Researcher: Which surface of the target, a J domain-containing protein from Cryptococcus, does this 63-residue minibinder cover?

Target: MSSAAVDSAIKQSANDLAKELEVERVLKAFKLNPYDILDLPLSATESDVKKQYRKKSLLIHPDKYKHERGLEAFDFLKKAHDHLIDLDKRKDIDMIMTHARTQVLKTILGSGFSTNVADDDPRLANLSPPFEQQVRAKGREILVEDELARRRKTKLAYANEGAEKAKAEAEIASRKRKLEEQSKWEGE

Starting binder: SIRELFREFLDDLDEEEFAKAYQAYKKGNAREVIEKWLKKNGKDPSKAKELEELMAEFFGDED

A model of the two together, with the target as the first chain:
């Protein structure tokens, strides 16, 4: 057996493991945060988002890697990419995650820090859990609160629509009763 | 599919129910919330374990 044949087998096994691990990672990522799904830092540019999406989507593409839940993970990657490419949706998520980062910095550094603290600042280097994980955890809490607010708004919108429809139906019914009474009088 | 059932579960929750589901997930009590929803909606209660696993995935595995 040639050395080249052994090297090729090792590379194929490593590629299969990488694909399996990526599907599992995506499936277990927090689903309201596209940065978690794409495994990107908050500093990612639009170009970084596109490159990461291309890399990961090609790695786990259902045509090239068969996994029971591979299509599900592939769809999560696509939705996360679309979220971060949409300027309005990205602005919203970035505002939340910047707020989360600031709250974590306040907890670690106290008041008076500059918001220009870099991720590689030595004061952040020895944290347990790591700084990035703390920011993601805080972001999770804020994103859940945002989802609750969205569901509250949806419920209020449906209630208002239902009230307007009920009012319109009551008016129609009232007009119908008047017409029926009028017809009864005239028919007599 | 179980994924479609999970989407139905999540989409059916109003604000208060979603908040309760999240708190139950954090406490490790998500199974009970899911079982109540399955019963309320005439769904197969044996699906509760799989839905609990999908719920944990939805909220991430950071503890």
């Amino acid at each position: 057996m040639s050395s080249a044949a052994v090297d090729s087998a090792i590379k194929q096994s490593a590629n299969d493991l990488a694909k399996e691990l990526e599907v599992e990672r995506v499936l277990k990522a927090f689903k309201l945060n596209p940065y978690d799904i794409l495994d990107l830092p908050l500093s990612a540019t639009e170009s970084d988002v596109k490159k990461q999406y291309r890399k990961k989507s090609l790695l786990i593409h259902p045509d090239k890697y068969k996994h029971e839940r591979g299509l599900e993970a592939f769809d999560f990657l696509k939705k996360a990419h679309d979220h971060l490419i949409d300027l309005d949706k990205r602005k919203d998520i970035d505002m939340i995650m910047t707020h989360a980062r600031t709250q974590v910095l306040k907890t670690i550094l106290g008041s008076g820090f500059s918001t220009n603290v870099a991720d590689d600042d030595p004061r952040l280097a020895n944290l347990s859990p790591p700084f990035e994980q703390q920011v993601r955890a805080k972001g999770r809490e804020i994103l859940v609160e945002d989802e609750l607010a969205r569901r509250r708004k949806t419920k209020l919108a449906y209630a208002n629509e239902g009230a307007e429809k009920a009012k319109a139906e009551a008016e129609i019914a009232s007009r119908k009763r008047k017409l029926e009474e009028q017809s009864k009088w005239e028919g007599e | 599919s179980i994924r479609e059932l999970f989407r139905e579960f999540l989409d059916d929750l109003d604000e208060e129910e979603f908040a309760k589901a999240y708190q139950a997930y954090k406490k490790g009590n998500a199974r009970e919330v899911i079982e109540k929803w399955l019963k309320k909606n005439g769904k197969d209660p044996s699906k509760a374990k799989e839905l609990e696993e999908l719920m944990a995935e939805f909220f991430g595995d950071e503890d």

Modeller: It covers the target's L27 to L32 stretch, a charged patch around R69 and E72, and a helix face from R140 to R152, where V144 and L148 lie among charged residues. Every structure and effect on binding described here is a computer prediction, not a measurement. Each design is built on and compared with the best so far, called the reference.

Researcher: What does E53K do? The binder's E53, in helix 4, has no steady target contact.

Modeller: It is predicted to boost binding and becomes the reference. K53 sits near the target's like-charged R69, and the binder's E15 loses its salt bridge to R152, so the contacts don't explain the gain.

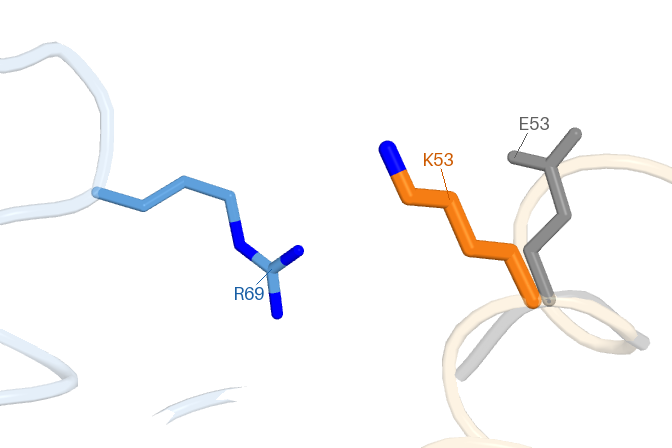
E53K beside target R69, with the old side chain gray, the new one orange and the target blue. The close-ups each come from a single predicted structure, whose polar contacts are dashed; a bond that most other predictions lack is treated as absent in the text.

Researcher: The binder's F58, in helix 4, rests against target K31 and L32 and shares a backbone hydrogen bond with K31. What about F58Y?

Modeller: The change is predicted to be neutral, so F58 stays. Tyrosine makes the same contacts, suggesting that its hydroxyl adds little.

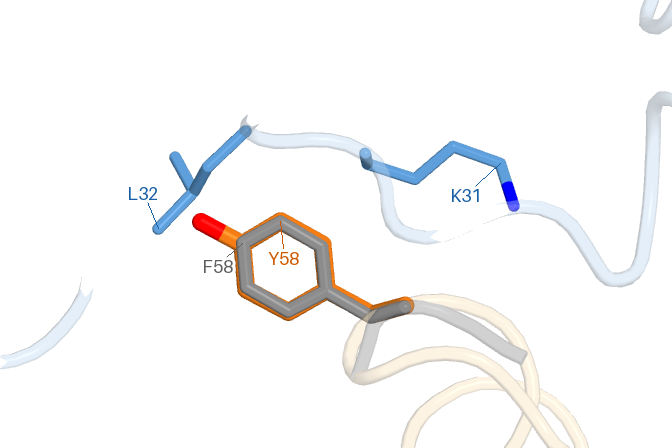
F58Y with target K31 and L32.

Researcher: And L54R, where the helix 4 leucine only grazes target R69?

Modeller: Predicted affinity rises, and the change is kept. R54 lies against R69 despite their like charges and forms a salt bridge with target E72. The binder also gains salt bridges from R3 to D75 and from E15 to R152, while losing the one from K26 to E141. A polar, non-acidic side chain may suit the surroundings of E72 better than leucine.

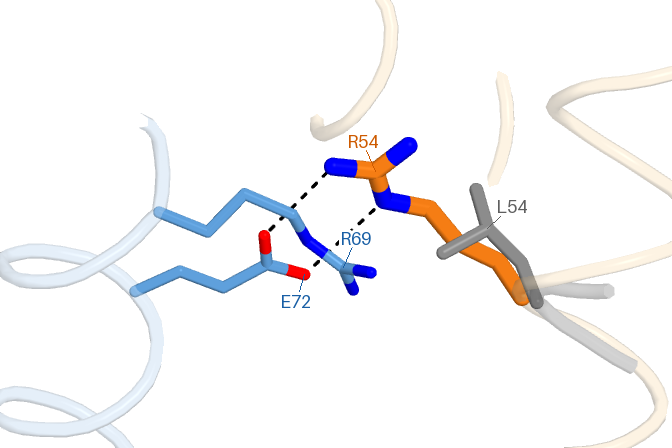
L54R with target R69 and E72.

Researcher: Neither Y25 in the binder's helix 2 nor M55 in helix 4 steadily touches the target. How does Y25T/M55L fare?

Modeller: This design is more likely to bind, by the model, and both changes carry forward. Neither new residue makes steady contact, and the binder's E62 loses a salt bridge to R140. The contacts leave the gain unexplained, and neither change can be credited alone.

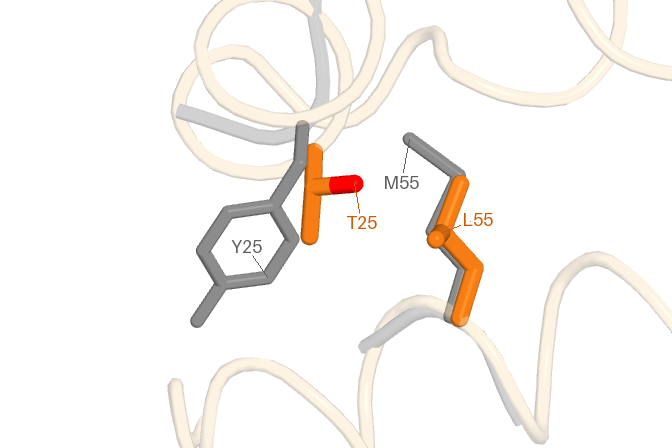
Y25T/M55L, with no target residue near enough to draw.

Researcher: The binder's E57, in helix 4, lies against target L27 and K28, has a backbone hydrogen bond to K31 and pairs with R69. F58 touches K31 and L32. What happens with E57F/F58I?

Modeller: Predicted affinity falls sharply, and the reference stands. The binder cannot be placed reliably, so its new contacts are unknown. Losing a salt bridge and the neighbouring ring together may undermine this part of the interface.

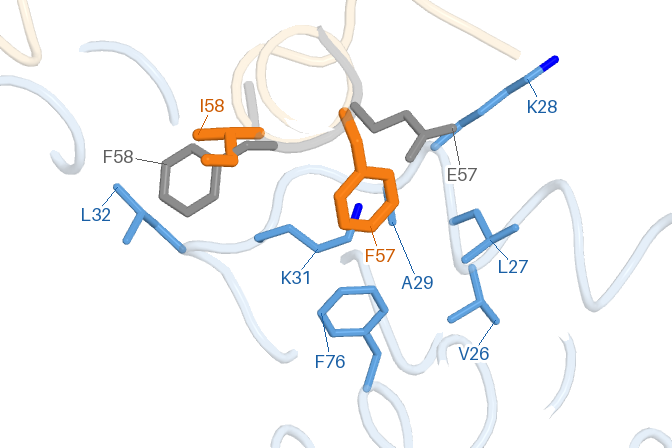
E57F/F58I laid onto the reference pose, with target residues including L27, K28, K31 and L32.

Researcher: What about F59R, replacing the helix 4 ring that meets target V144?

Modeller: It is predicted to be strongly deleterious and is dropped. R59 merely brushes target F30 and no longer covers V144. A charged side chain is probably a poor substitute at this hydrophobic contact.

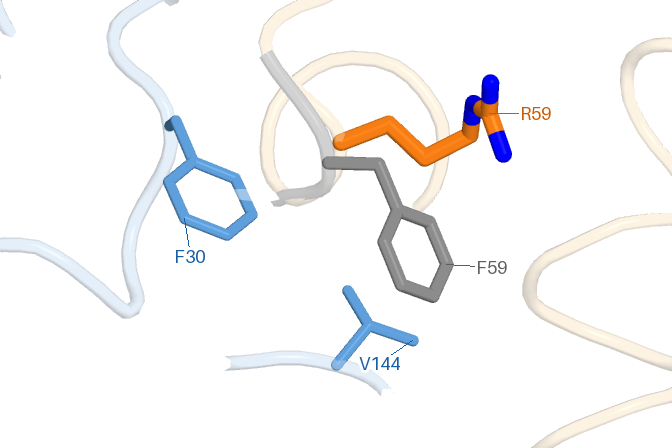
F59R with target F30 and V144.

Researcher: The binder's Y22, in helix 2, also touches V144, while R54 pairs with target E72 near R69. What does Y22R/R54E do?

Modeller: The modelled interaction gets much weaker, so neither change is kept. R22 pairs with target E141 but approaches R140, and E54 pairs with target R69 but approaches E72. Each salt bridge thus comes with a like-charge neighbour. That and the lost V144 contact may contribute, though the two changes cannot be separated.

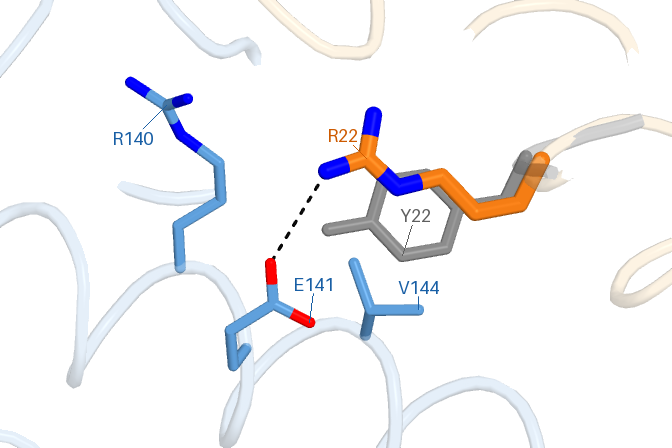
Y22R with target R140, E141 and V144.

Researcher: How does F58Y fare on the present reference, where F58 still meets target K31 and L32?

Modeller: Predicted affinity holds level, and the reference is unchanged. Tyrosine preserves both the packing and the backbone hydrogen bond, probably because the rings are so alike.

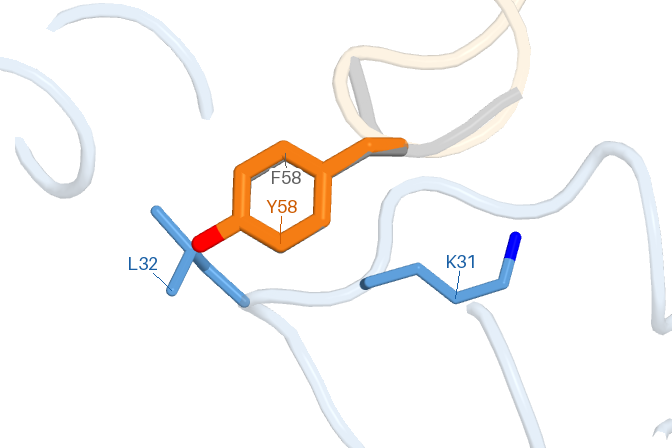
F58Y beside target K31 and L32.

Researcher: And K20E, at a helix 2 position without lasting target contact?

Modeller: The design is about as likely to bind, by the model, so K20 remains. E20 finds no steady partner either, which may be why reversing the charge matters little.

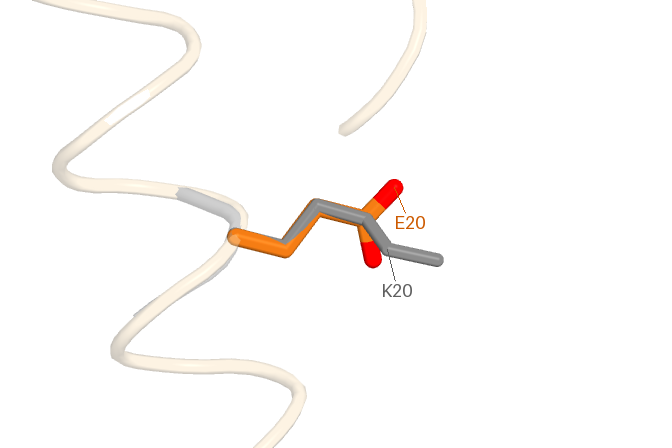
K20E, with no target residue within drawing range.

Researcher: The binder's loop residue L13 has a backbone hydrogen bond to target R151, and E57 engages L27, K28, K31 and R69. What comes of L13E/E57R?

Modeller: It is predicted to diminish binding greatly and is discarded. No dependable bound arrangement emerges. Arginine at 57 could turn attraction to R69 into repulsion, but L13E may share the responsibility.

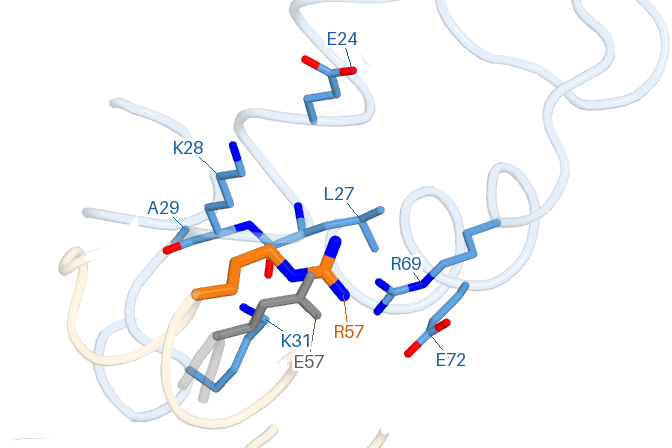
E57R laid onto the reference pose, with target residues including L27, K28, K31 and R69.

Researcher: D61, in the binder's tail, hardly reaches target R140. What does D61L do?

Modeller: The modelled interaction gets stronger, making this the reference. L61 settles against R140, plausibly along the nonpolar part of its side chain. The binder's Y22 also gains packing against R140 and E141, and K26 regains its salt bridge to E141, so the benefit may be spread across this patch.

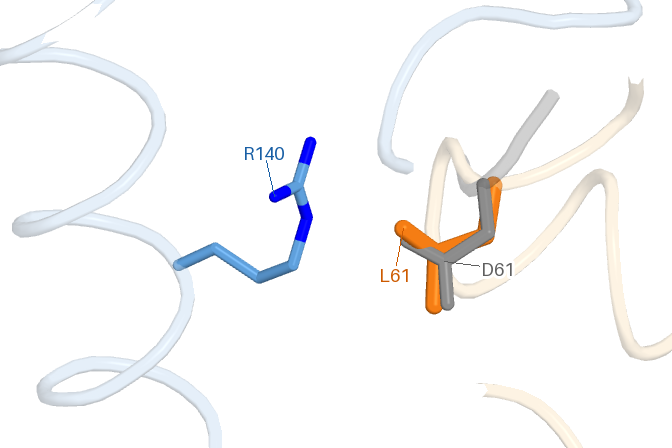
D61L with target R140.

Researcher: What about L10E in helix 1, where the leucine has a backbone hydrogen bond to target R151?

Modeller: It is predicted to be neutral, and L10 stays. E10 keeps that bond and adds a salt bridge to R151, but lies near target E147. The attraction and repulsion may cancel.

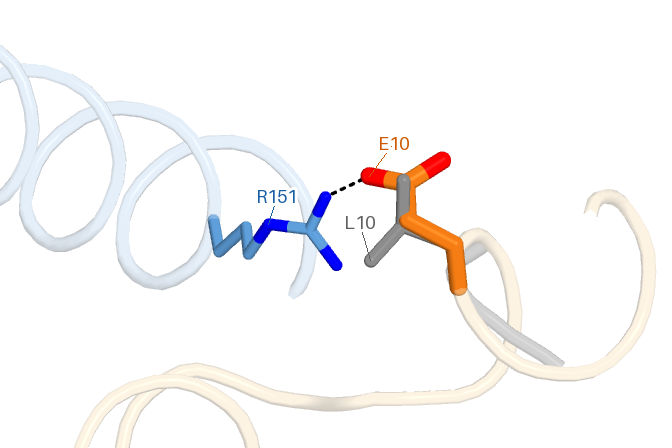
L10E with target R151.

Researcher: The binder's R54 pairs with target E72 and sits close to R69. How does R54N compare?

Modeller: Predicted affinity is essentially unchanged, so R54 is retained. N54 only skims both residues. The salt bridge therefore seems dispensable, perhaps because repulsion from R69 disappears with it.

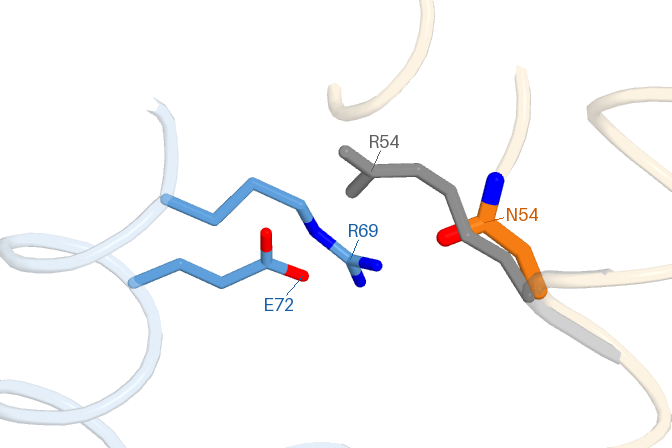
R54N with target R69 and E72.

Researcher: And F58I alone, replacing the ring that lies against target K31 and L32?

Modeller: That design is less likely to bind, by the model, and is set aside. I58 keeps the backbone bond and packing with K31 but loses L32, while the binder's Y22 loses its contacts with R140 and E141. The shorter, branched side chain probably lacks the ring's reach.

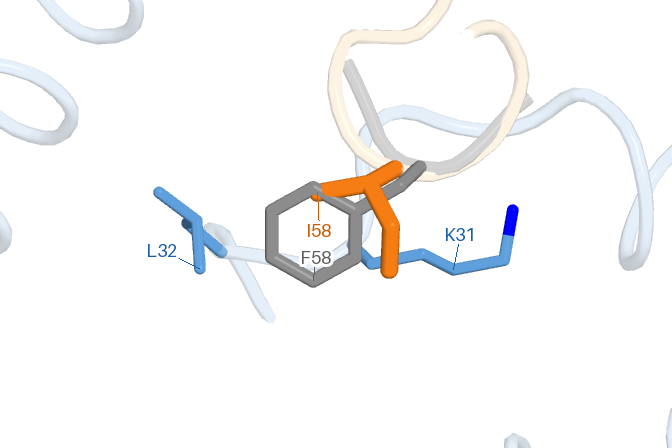
F58I with target K31 and L32.

Researcher: With L61 in the binder, what does F58Y do at that same K31 and L32 contact?

Modeller: The modelled interaction is about as strong as before, and F58 stays. Tyrosine retains the backbone bond and touches both residues, consistent with either aromatic ring fitting here.

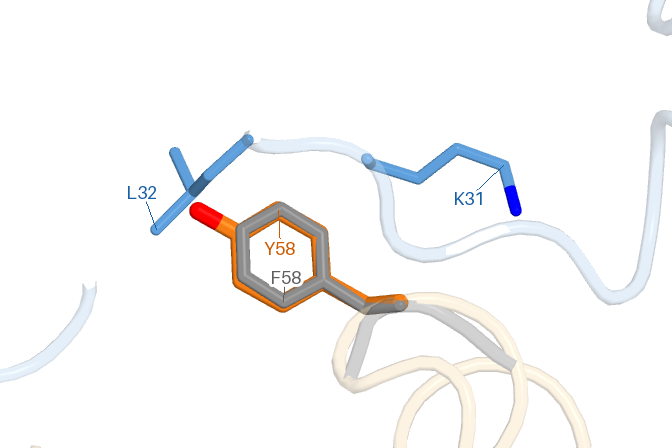
F58Y next to target K31 and L32.

Researcher: Which design is best overall?

Modeller: The one carrying Y25T/E53K/L54R/M55L/D61L. It is far more likely to bind than the start, by the model, and its interface is predicted with confidence.

Its sequence: SIRELFREFLDDLDEEEFAKAYQATKKGNAREVIEKWLKKNGKDPSKAKELEKRLAEFFGLED

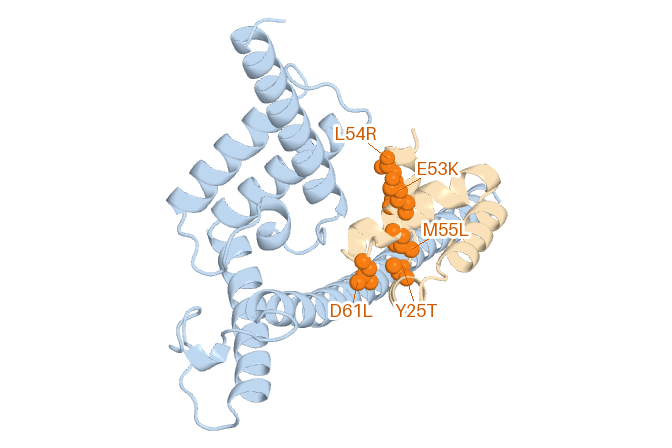
The whole final complex, with the target pale blue, the binder pale orange and side chains that differ from the start as orange spheres.

Researcher: What does this target want from a binder?

Modeller: The predictions favor hydrophobic contacts from the binder's helix 4 and tail: an aromatic ring at 58 for target K31 and L32, phenylalanine at 59 for V144, and leucine at 61 for R140. They also favor arginine or asparagine at binder position 54 and, for unclear reasons, K53 and the T25/L55 pair.

The binder's E57 and Y22 look worth keeping, although each is changed only alongside another residue. Its E15, F18 and A19 cover the area around target L148, but alternatives there are untested.

The predictions argue against isoleucine at 58, arginine at 59 and the paired changes that remove E57 or Y22. They also suggest expecting little from a new salt bridge that puts a binder charge beside a like charge on the target.